# Mutating a nanobody against a DUF6809 family protein

Target, a DUF6809 family protein from Dysosmobacter sp.: MNDAFLTQLFYLALDATKPPADPRIQAAQQELQELERKWTQTMGPRFVERYQAAEYRANSWQEEAAFLQGLRWGVHLMLSALPYGSSSDTSAP

Starting nanobody, numbered sequentially like the target: DVQLVESGGGLVQPGGSLRLSCAYSGSIVYLDKVDWYRQAPGKERELVAGIRRRFFGYADSTNYADSVKGRFTISRDSAKNTVYLQMNSLKPEDTAVYYCNALLRSGYDIPNYWGQGTQVTVSS

A model of the two together, with the target as the first chain:
Amino acid sequence: MNDAFLTQLFYLALDATKPPADPRIQAAQQELQELERKWTQTMGPRFVERYQAAEYRANSWQEEAAFLQGLRWGVHLMLSALPYGSSSDTSAP
Amino acid sequence: DVQLVESGGGLVQPGGSLRLSCAYSGSIVYLDKVDWYRQAPGKERELVAGIRRRFFGYADSTNYADSVKGRFTISRDSAKNTVYLQMNSLKPEDTAVYYCNALLRSGYDIPNYWGQGTQVTVSS
């Protein structure tokens, strides 16, 4: 299975996933926005925009990698739940 | 082969409204971070509004320049691969060329993509 398909699956999951509201996430988003506003006032908008672009690239690839690793662990978990030798042995329980 | 196309600009009276669109085309393209910039004659380009996913699975995070807060709204329609900038209560100082800028996941070394710009003119 090529990486292009897995990347598409990641973006499909990203659009389809709607976790319940979490006040901790909302508070973190607000704090980050306020700090970025203060940075803009101190360092100027061009500096903050460059930082945000670099941060976005780093975090975006880490998010995709984390998703794919979670998917692989999920498959591994399912395989570990199968009886030993089930795919190569006949009717073994 | 990402192409960003802005549309929706035009001439409008003070107090009026316009809705800008930033649309893209291309294979395996996702608009993760999209910013609207504007540049008035003789001025530097400035950030107007941005929309991004900051946390996987959570709603988009938005930010606005102080000069447009409460009047402009940025939003995303993922089904149409389009980001909108709704501009209400327009003022003459909002007159500028508006540009869409996007960071896309289609390769690790792909730079920012810029649209060609759309003119917004607010005059009585």

All structures and outcomes here are computed predictions, not measurements.

## 1. What do I28L and K33I in CDR1 do alongside R105K and I110T in CDR3?

Result: The variant ranks lower, so the starting design remains the template. The complex cannot be modelled reliably. Binder Lys33 originally rests on target Tyr56, and Arg105 reaches target Tyr11, Ser60 and Glu64. Lysine keeps arginine's charge but may not reproduce its hydrogen bonding.

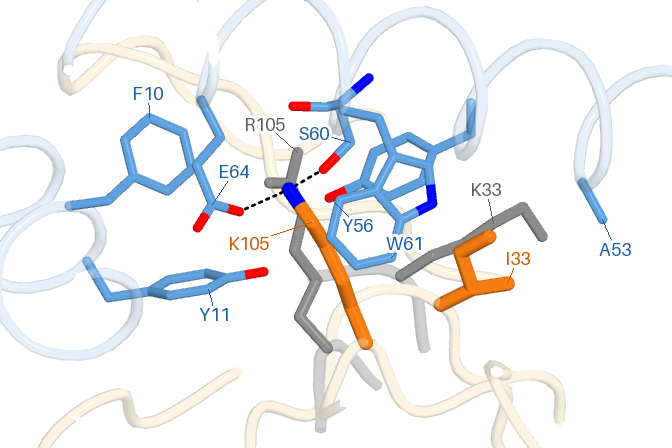
R105K and K33I near target Tyr11, Tyr56 and Glu64, with old side chains gray, new ones orange and target residues blue. Here and below, any dashes link polar atoms that lie close in one sampled model; the description keeps to bonds found in a majority of the models.

## 2. How do Y30V, D32E, R54Q and Y108F fare across the CDRs?

Result: Predicted affinity decreases, and the binder's placement is uncertain. In the template, Tyr30 hydrogen-bonds to target Asp15, Asp32 to target Tyr11 and Tyr56, and Arg54 forms a salt bridge with target Glu36. Disturbing any of these could be responsible.

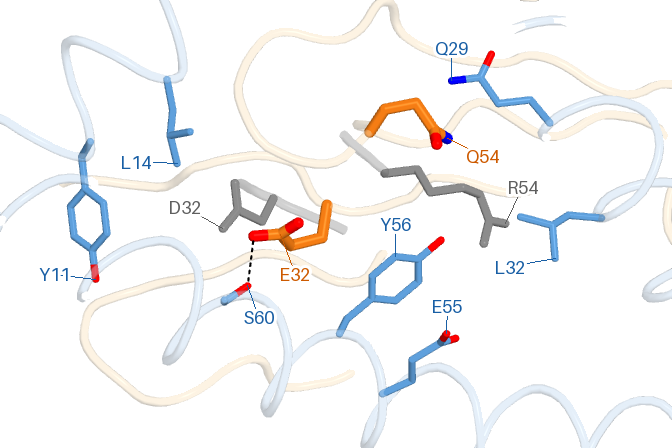
D32E and R54Q near target Tyr11, Leu32, Glu55 and Tyr56.

## 3. What does F56W do in CDR2?

Result: The ranking hardly moves, and the template stays. The larger ring trades target Phe10 for Thr17 while keeping Ala13, Leu14 and a backbone hydrogen bond to Glu63, apparently an even exchange.

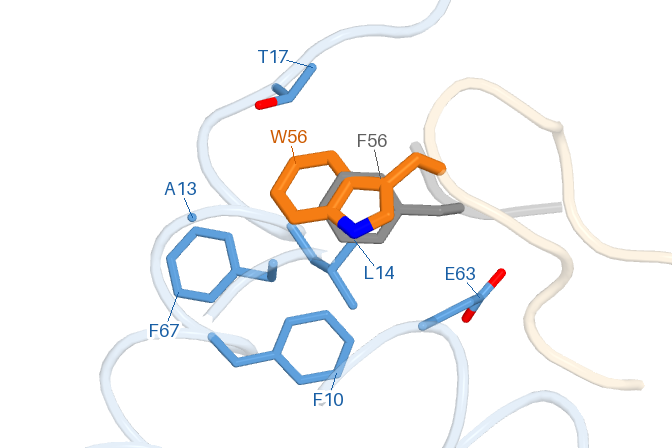
F56W among target Phe10, Ala13, Leu14 and Thr17.

## 4. What about R52Y in CDR2?

Result: Predicted affinity is much higher, and this variant becomes the template. Binder Arg52 offered a salt bridge to target Glu55. Tyrosine hydrogen-bonds to that glutamate and also packs against it and target Gln52 and Tyr56. A ring that covers the helix surface while keeping a polar tip plausibly explains the gain. Binder Lys33 also picks up a salt bridge to target Glu49.

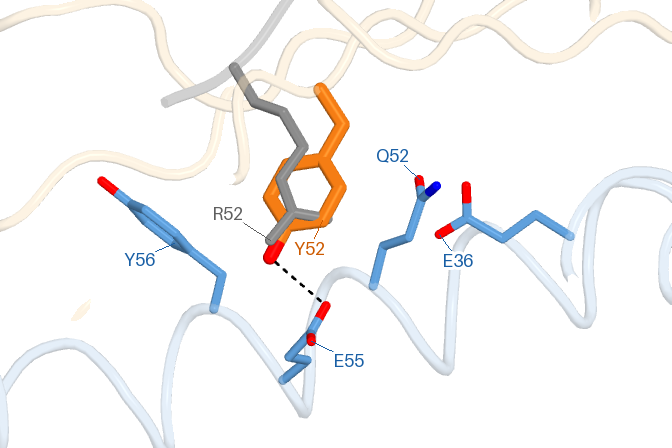
R52Y beside target Gln52, Glu55 and Tyr56.

## 5. Does I28S in CDR1 matter?

Result: It scores level with the template and is not kept. The isoleucine only grazes target Gln8 and Leu12, and serine makes no lasting contact, so there seems little to lose.

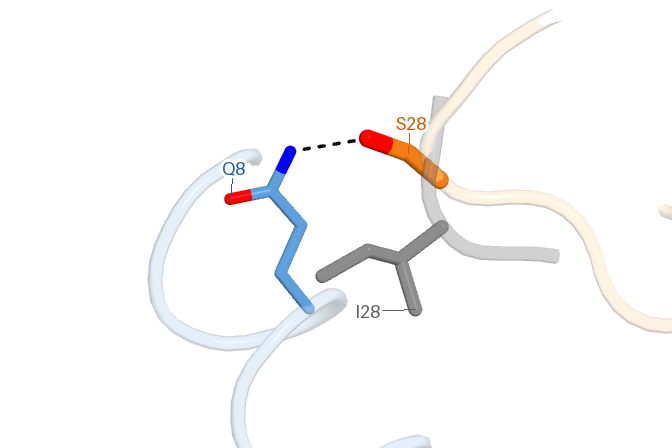
I28S near target Gln8, with the old binder laid onto the new pose.

## 6. What follows from D32N, D35R, Y58R and G107N?

Result: This is a far poorer predicted binder, with no dependable model of the complex. In CDR2, the template's Tyr58 lies against target Ile25 and Gln26, where arginine may fit badly. In CDR1, D35R removes a like-charge pairing with target Glu49, but any benefit is hidden.

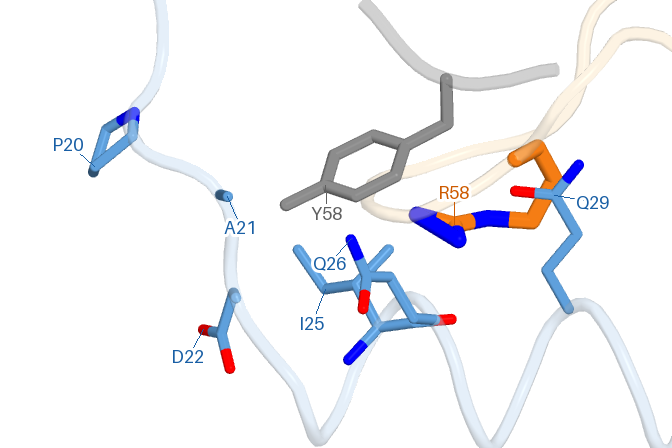
Y58R near target Asp22, Ile25 and Gln26, with the variant laid onto the earlier pose.

## 7. How does F56W fare with N112Y in CDR3?

Result: The pair ranks higher and joins the template. Binder Trp56 adds target Thr17 to its packing on Leu14 and Pro19. At binder position 112, asparagine's hydrogen bond to target Arg57 gives way to a tyrosine that packs against and hydrogen-bonds to target Glu49. F56W was neutral earlier, which hints at Tyr112, though that test used a different template.

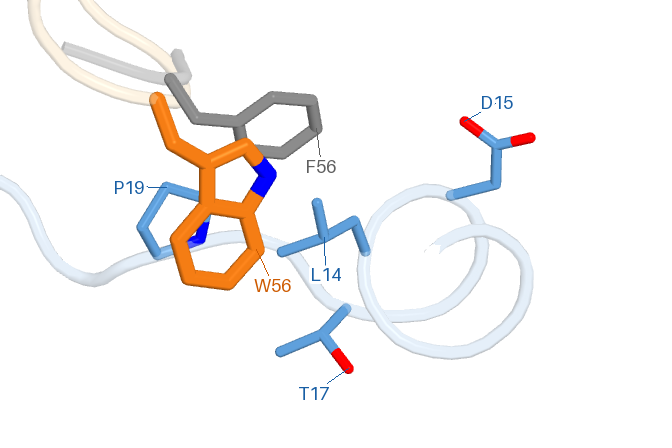
F56W beside target Leu14, Thr17 and Pro19.

## 8. What does Y30H do in CDR1?

Result: Predicted affinity is essentially unchanged, so the template stands. Histidine loses tyrosine's hydrogen bond to the backbone of target Tyr11, but still packs on that residue and hydrogen-bonds to target Asp15. Either polar ring seems adequate.

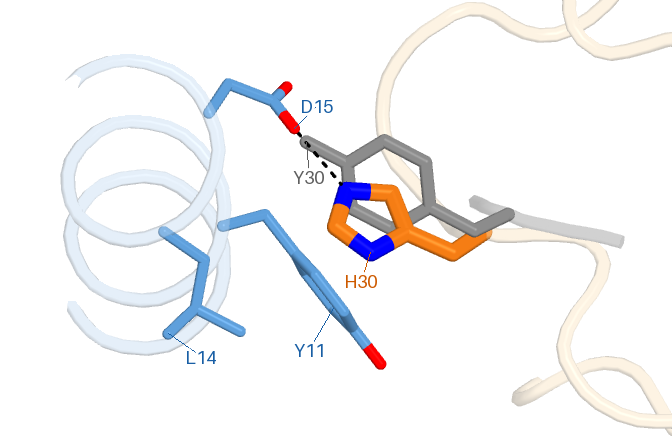
Y30H near target Tyr11, Leu14 and Asp15.

## 9. What happens with R54Y and W56L in CDR2 plus R105N and P111Q in CDR3?

Result: The variant scores far below the template, and its binding mode is unresolved. Binder Arg54 had paired with target Glu36 and Glu55, and Arg105 with target Glu64. Removing both charges from this acidic surface is a plausible cause, as is shrinking the binder's Trp56.

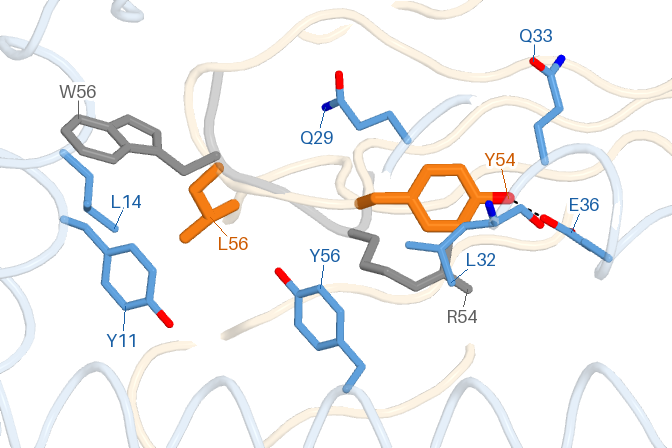
R54Y and W56L near target Leu14, Leu32 and Glu36.

## 10. How do I28H, V29S and Y30H in CDR1 combine with F55I in CDR2?

Result: Predicted affinity increases, and all four enter the template. Binder His28 and Ser29 only brush the target, while His30 keeps the hydrogen bond to target Asp15. Phe55 lay on target Ile25, Gln29 and Leu32, whereas Ile55 meets target Glu63. Binder Arg53 gains a salt bridge to that glutamate, and Ser27 a hydrogen bond to target Gln8. These indirect gains may matter, but no single mutation can be credited.

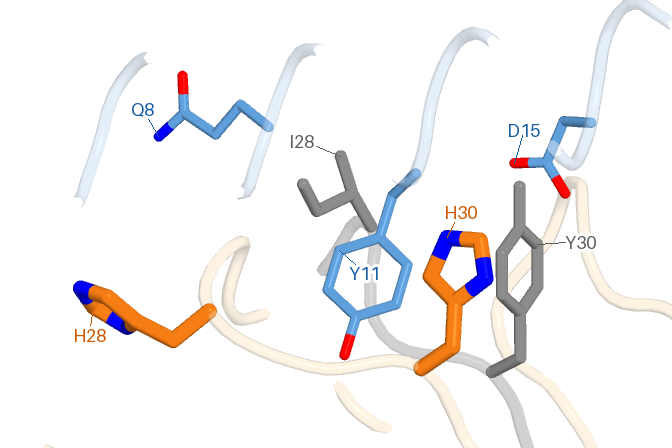
Y30H and I28H near target Gln8, Tyr11 and Asp15.

## 11. Where do D35E, Y58D, L103Y and Y112G lead?

Result: The variant ranks much lower, and no trustworthy complex emerges. The template's Tyr58 now covers target Ile25, Gln29 and Leu32, a largely greasy patch unlikely to suit aspartate. Glycine also removes the binder ring that rested on target Glu49 and Ala53.

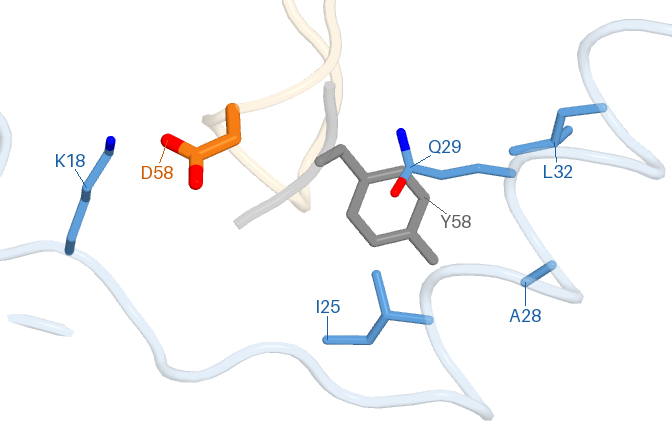
Y58D near target Ile25, Gln29 and Leu32, with the variant laid onto the earlier pose.

## 12. What about Y52V and Y58S in CDR2 with L103W and Y112K in CDR3?

Result: Predicted affinity is far lower. Binder Val52 still touches target Gln52 and Tyr56 but cannot hydrogen-bond to Glu55. Ser58 hydrogen-bonds to target Gln29 without the old packing, and Lys112 has no stable partner. Trp103 extends leucine's contacts to target Arg57, but losing the tyrosines probably outweighs that.

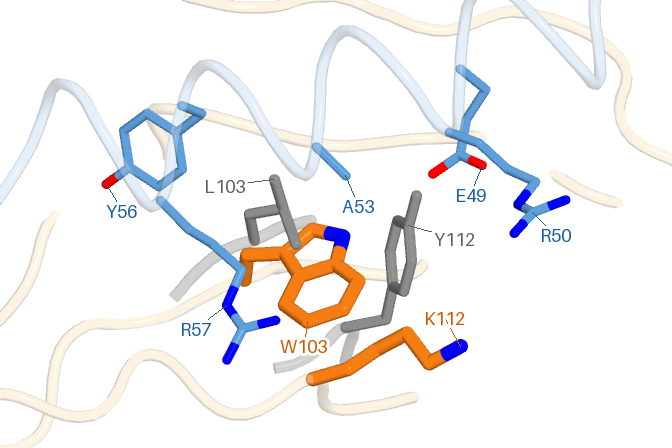
L103W and Y112K near target Glu49, Ala53, Tyr56 and Arg57.

## 13. What is the effect of R105D in CDR3?

Result: It is a poorer predicted binder. Aspartate keeps a hydrogen bond to target Tyr11 but loses Ser60 and Trp61, and sets a negative charge beside target Glu64 where arginine made a salt bridge. Repulsion and shorter reach likely both contribute.

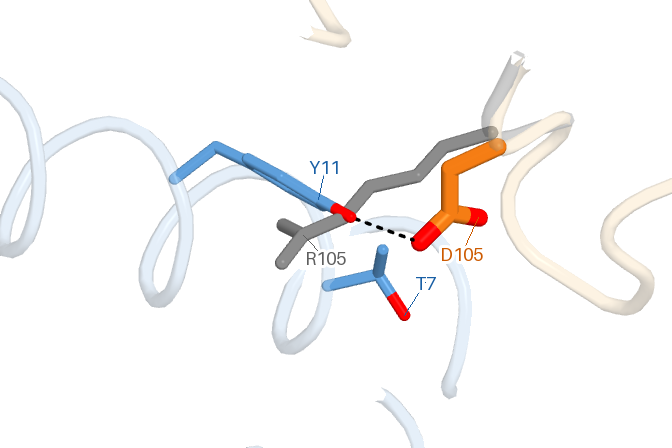
R105D near target Thr7 and Tyr11, with the old binder laid onto the new pose.

## 14. How do R54Y in CDR2 and Y112E in CDR3 compare with the template?

Result: They score far below it. Binder Tyr54 keeps the packing on target Leu32 and hydrogen-bonds to Glu36, but arginine's salt bridges to Glu36 and Glu55 are gone. Binder Glu112 replaces a hydrogen bond to target Glu49 with a like-charge encounter. Both changes plausibly worsen the charge match.

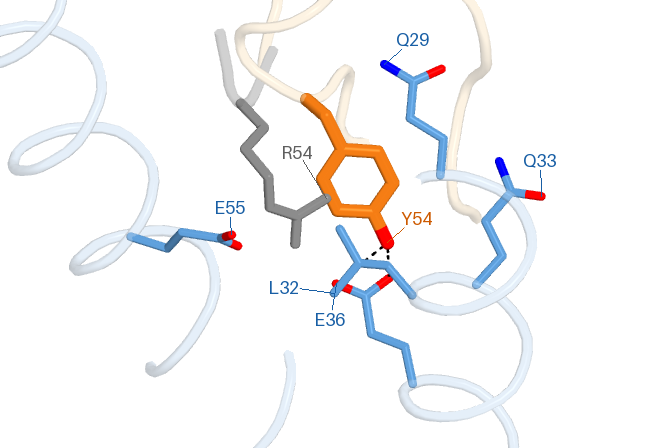
R54Y near target Gln29, Leu32, Glu36 and Glu55.

## 15. What comes of H30Y, Y52R, W56F and G107Y?

Result: Predicted affinity decreases sharply, leaving the pose in doubt. Three mutations restore starting residues, while G107Y adds bulk in CDR3 near target Trp61. Given variant 4, losing binder Tyr52 and its packing on target Gln52 and Tyr56 is a likely contributor.

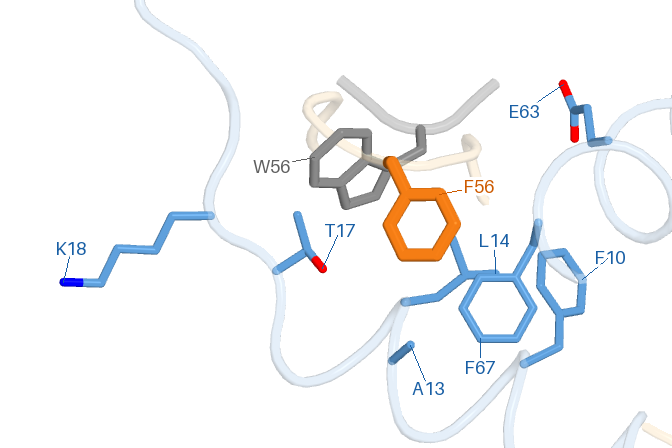
W56F among target Phe10, Leu14, Thr17 and Glu63.

## 16. What do S27D, Y58W, I110G and P111I change?

Result: The variant ranks far lower. In CDR1, Asp27 loses serine's hydrogen bond to target Gln8. In CDR3, Gly110 keeps a backbone hydrogen bond to target Arg57 but gives up isoleucine's packing on Tyr56, Arg57 and Trp61. Replacing the binder's Pro111 may loosen that loop further. Binder Trp58 retains tyrosine's contacts and adds target Ala28, so the losses probably arise elsewhere.

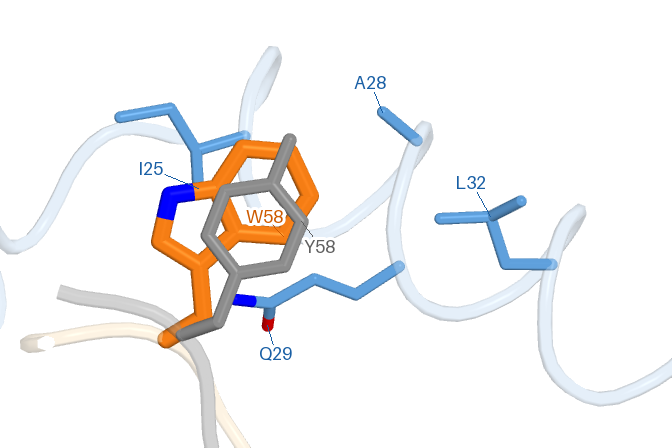
Y58W against target Ile25, Ala28, Gln29 and Leu32.

## What this target wants from a binder

The best design is variant 10, which carries I28H, V29S, Y30H, R52Y, F55I, F56W and N112Y. It ranks far above the start, and its interface is predicted with confidence.

Final sequence: DVQLVESGGGLVQPGGSLRLSCAYSGSHSHLDKVDWYRQAPGKERELVAGIYRRIWGYADSTNYADSVKGRFTISRDSAKNTVYLQMNSLKPEDTAVYYCNALLRSGYDIPYYWGQGTQVTVSS

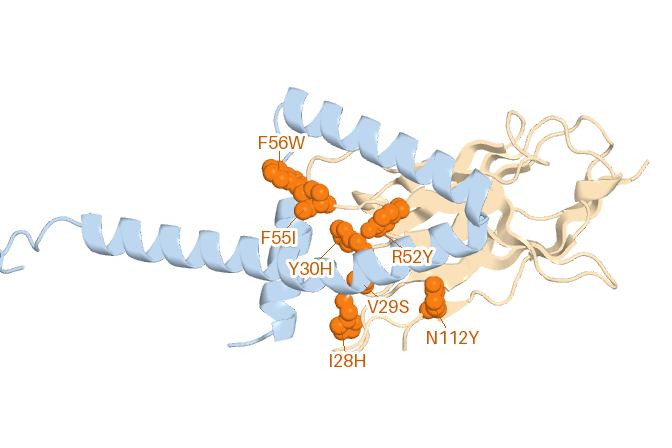
The final complex, with the target pale blue, the binder pale orange and side chains that differ from the start as orange spheres.

The predictions favor binder rings that both pack and hydrogen-bond. Tyr52, against target Gln52, Glu55 and Tyr56, has the clearest support. Tyr112 plays a similar part at target Glu49, and either histidine or tyrosine at binder position 30 serves target Asp15.

They also favor arginines facing the target's glutamates: binder Arg105 at Glu64, Arg54 at Glu36 and Glu55, and Arg53 at Glu63. Of these, only Arg105 is tested alone. Position 52 shows that a salt bridge is not always the best option.

Hydrophobic contacts complete the modelled interface, with an aromatic at binder position 56 on target Leu14, Tyr58 on target Ile25 and Leu32, and Leu103 and Ile110 around target Tyr56.

The predictions disfavor acid at binder position 105 and, on evidence from combined mutations only, acid at 58 or 112 and small side chains at 52, 58, 110 or 112.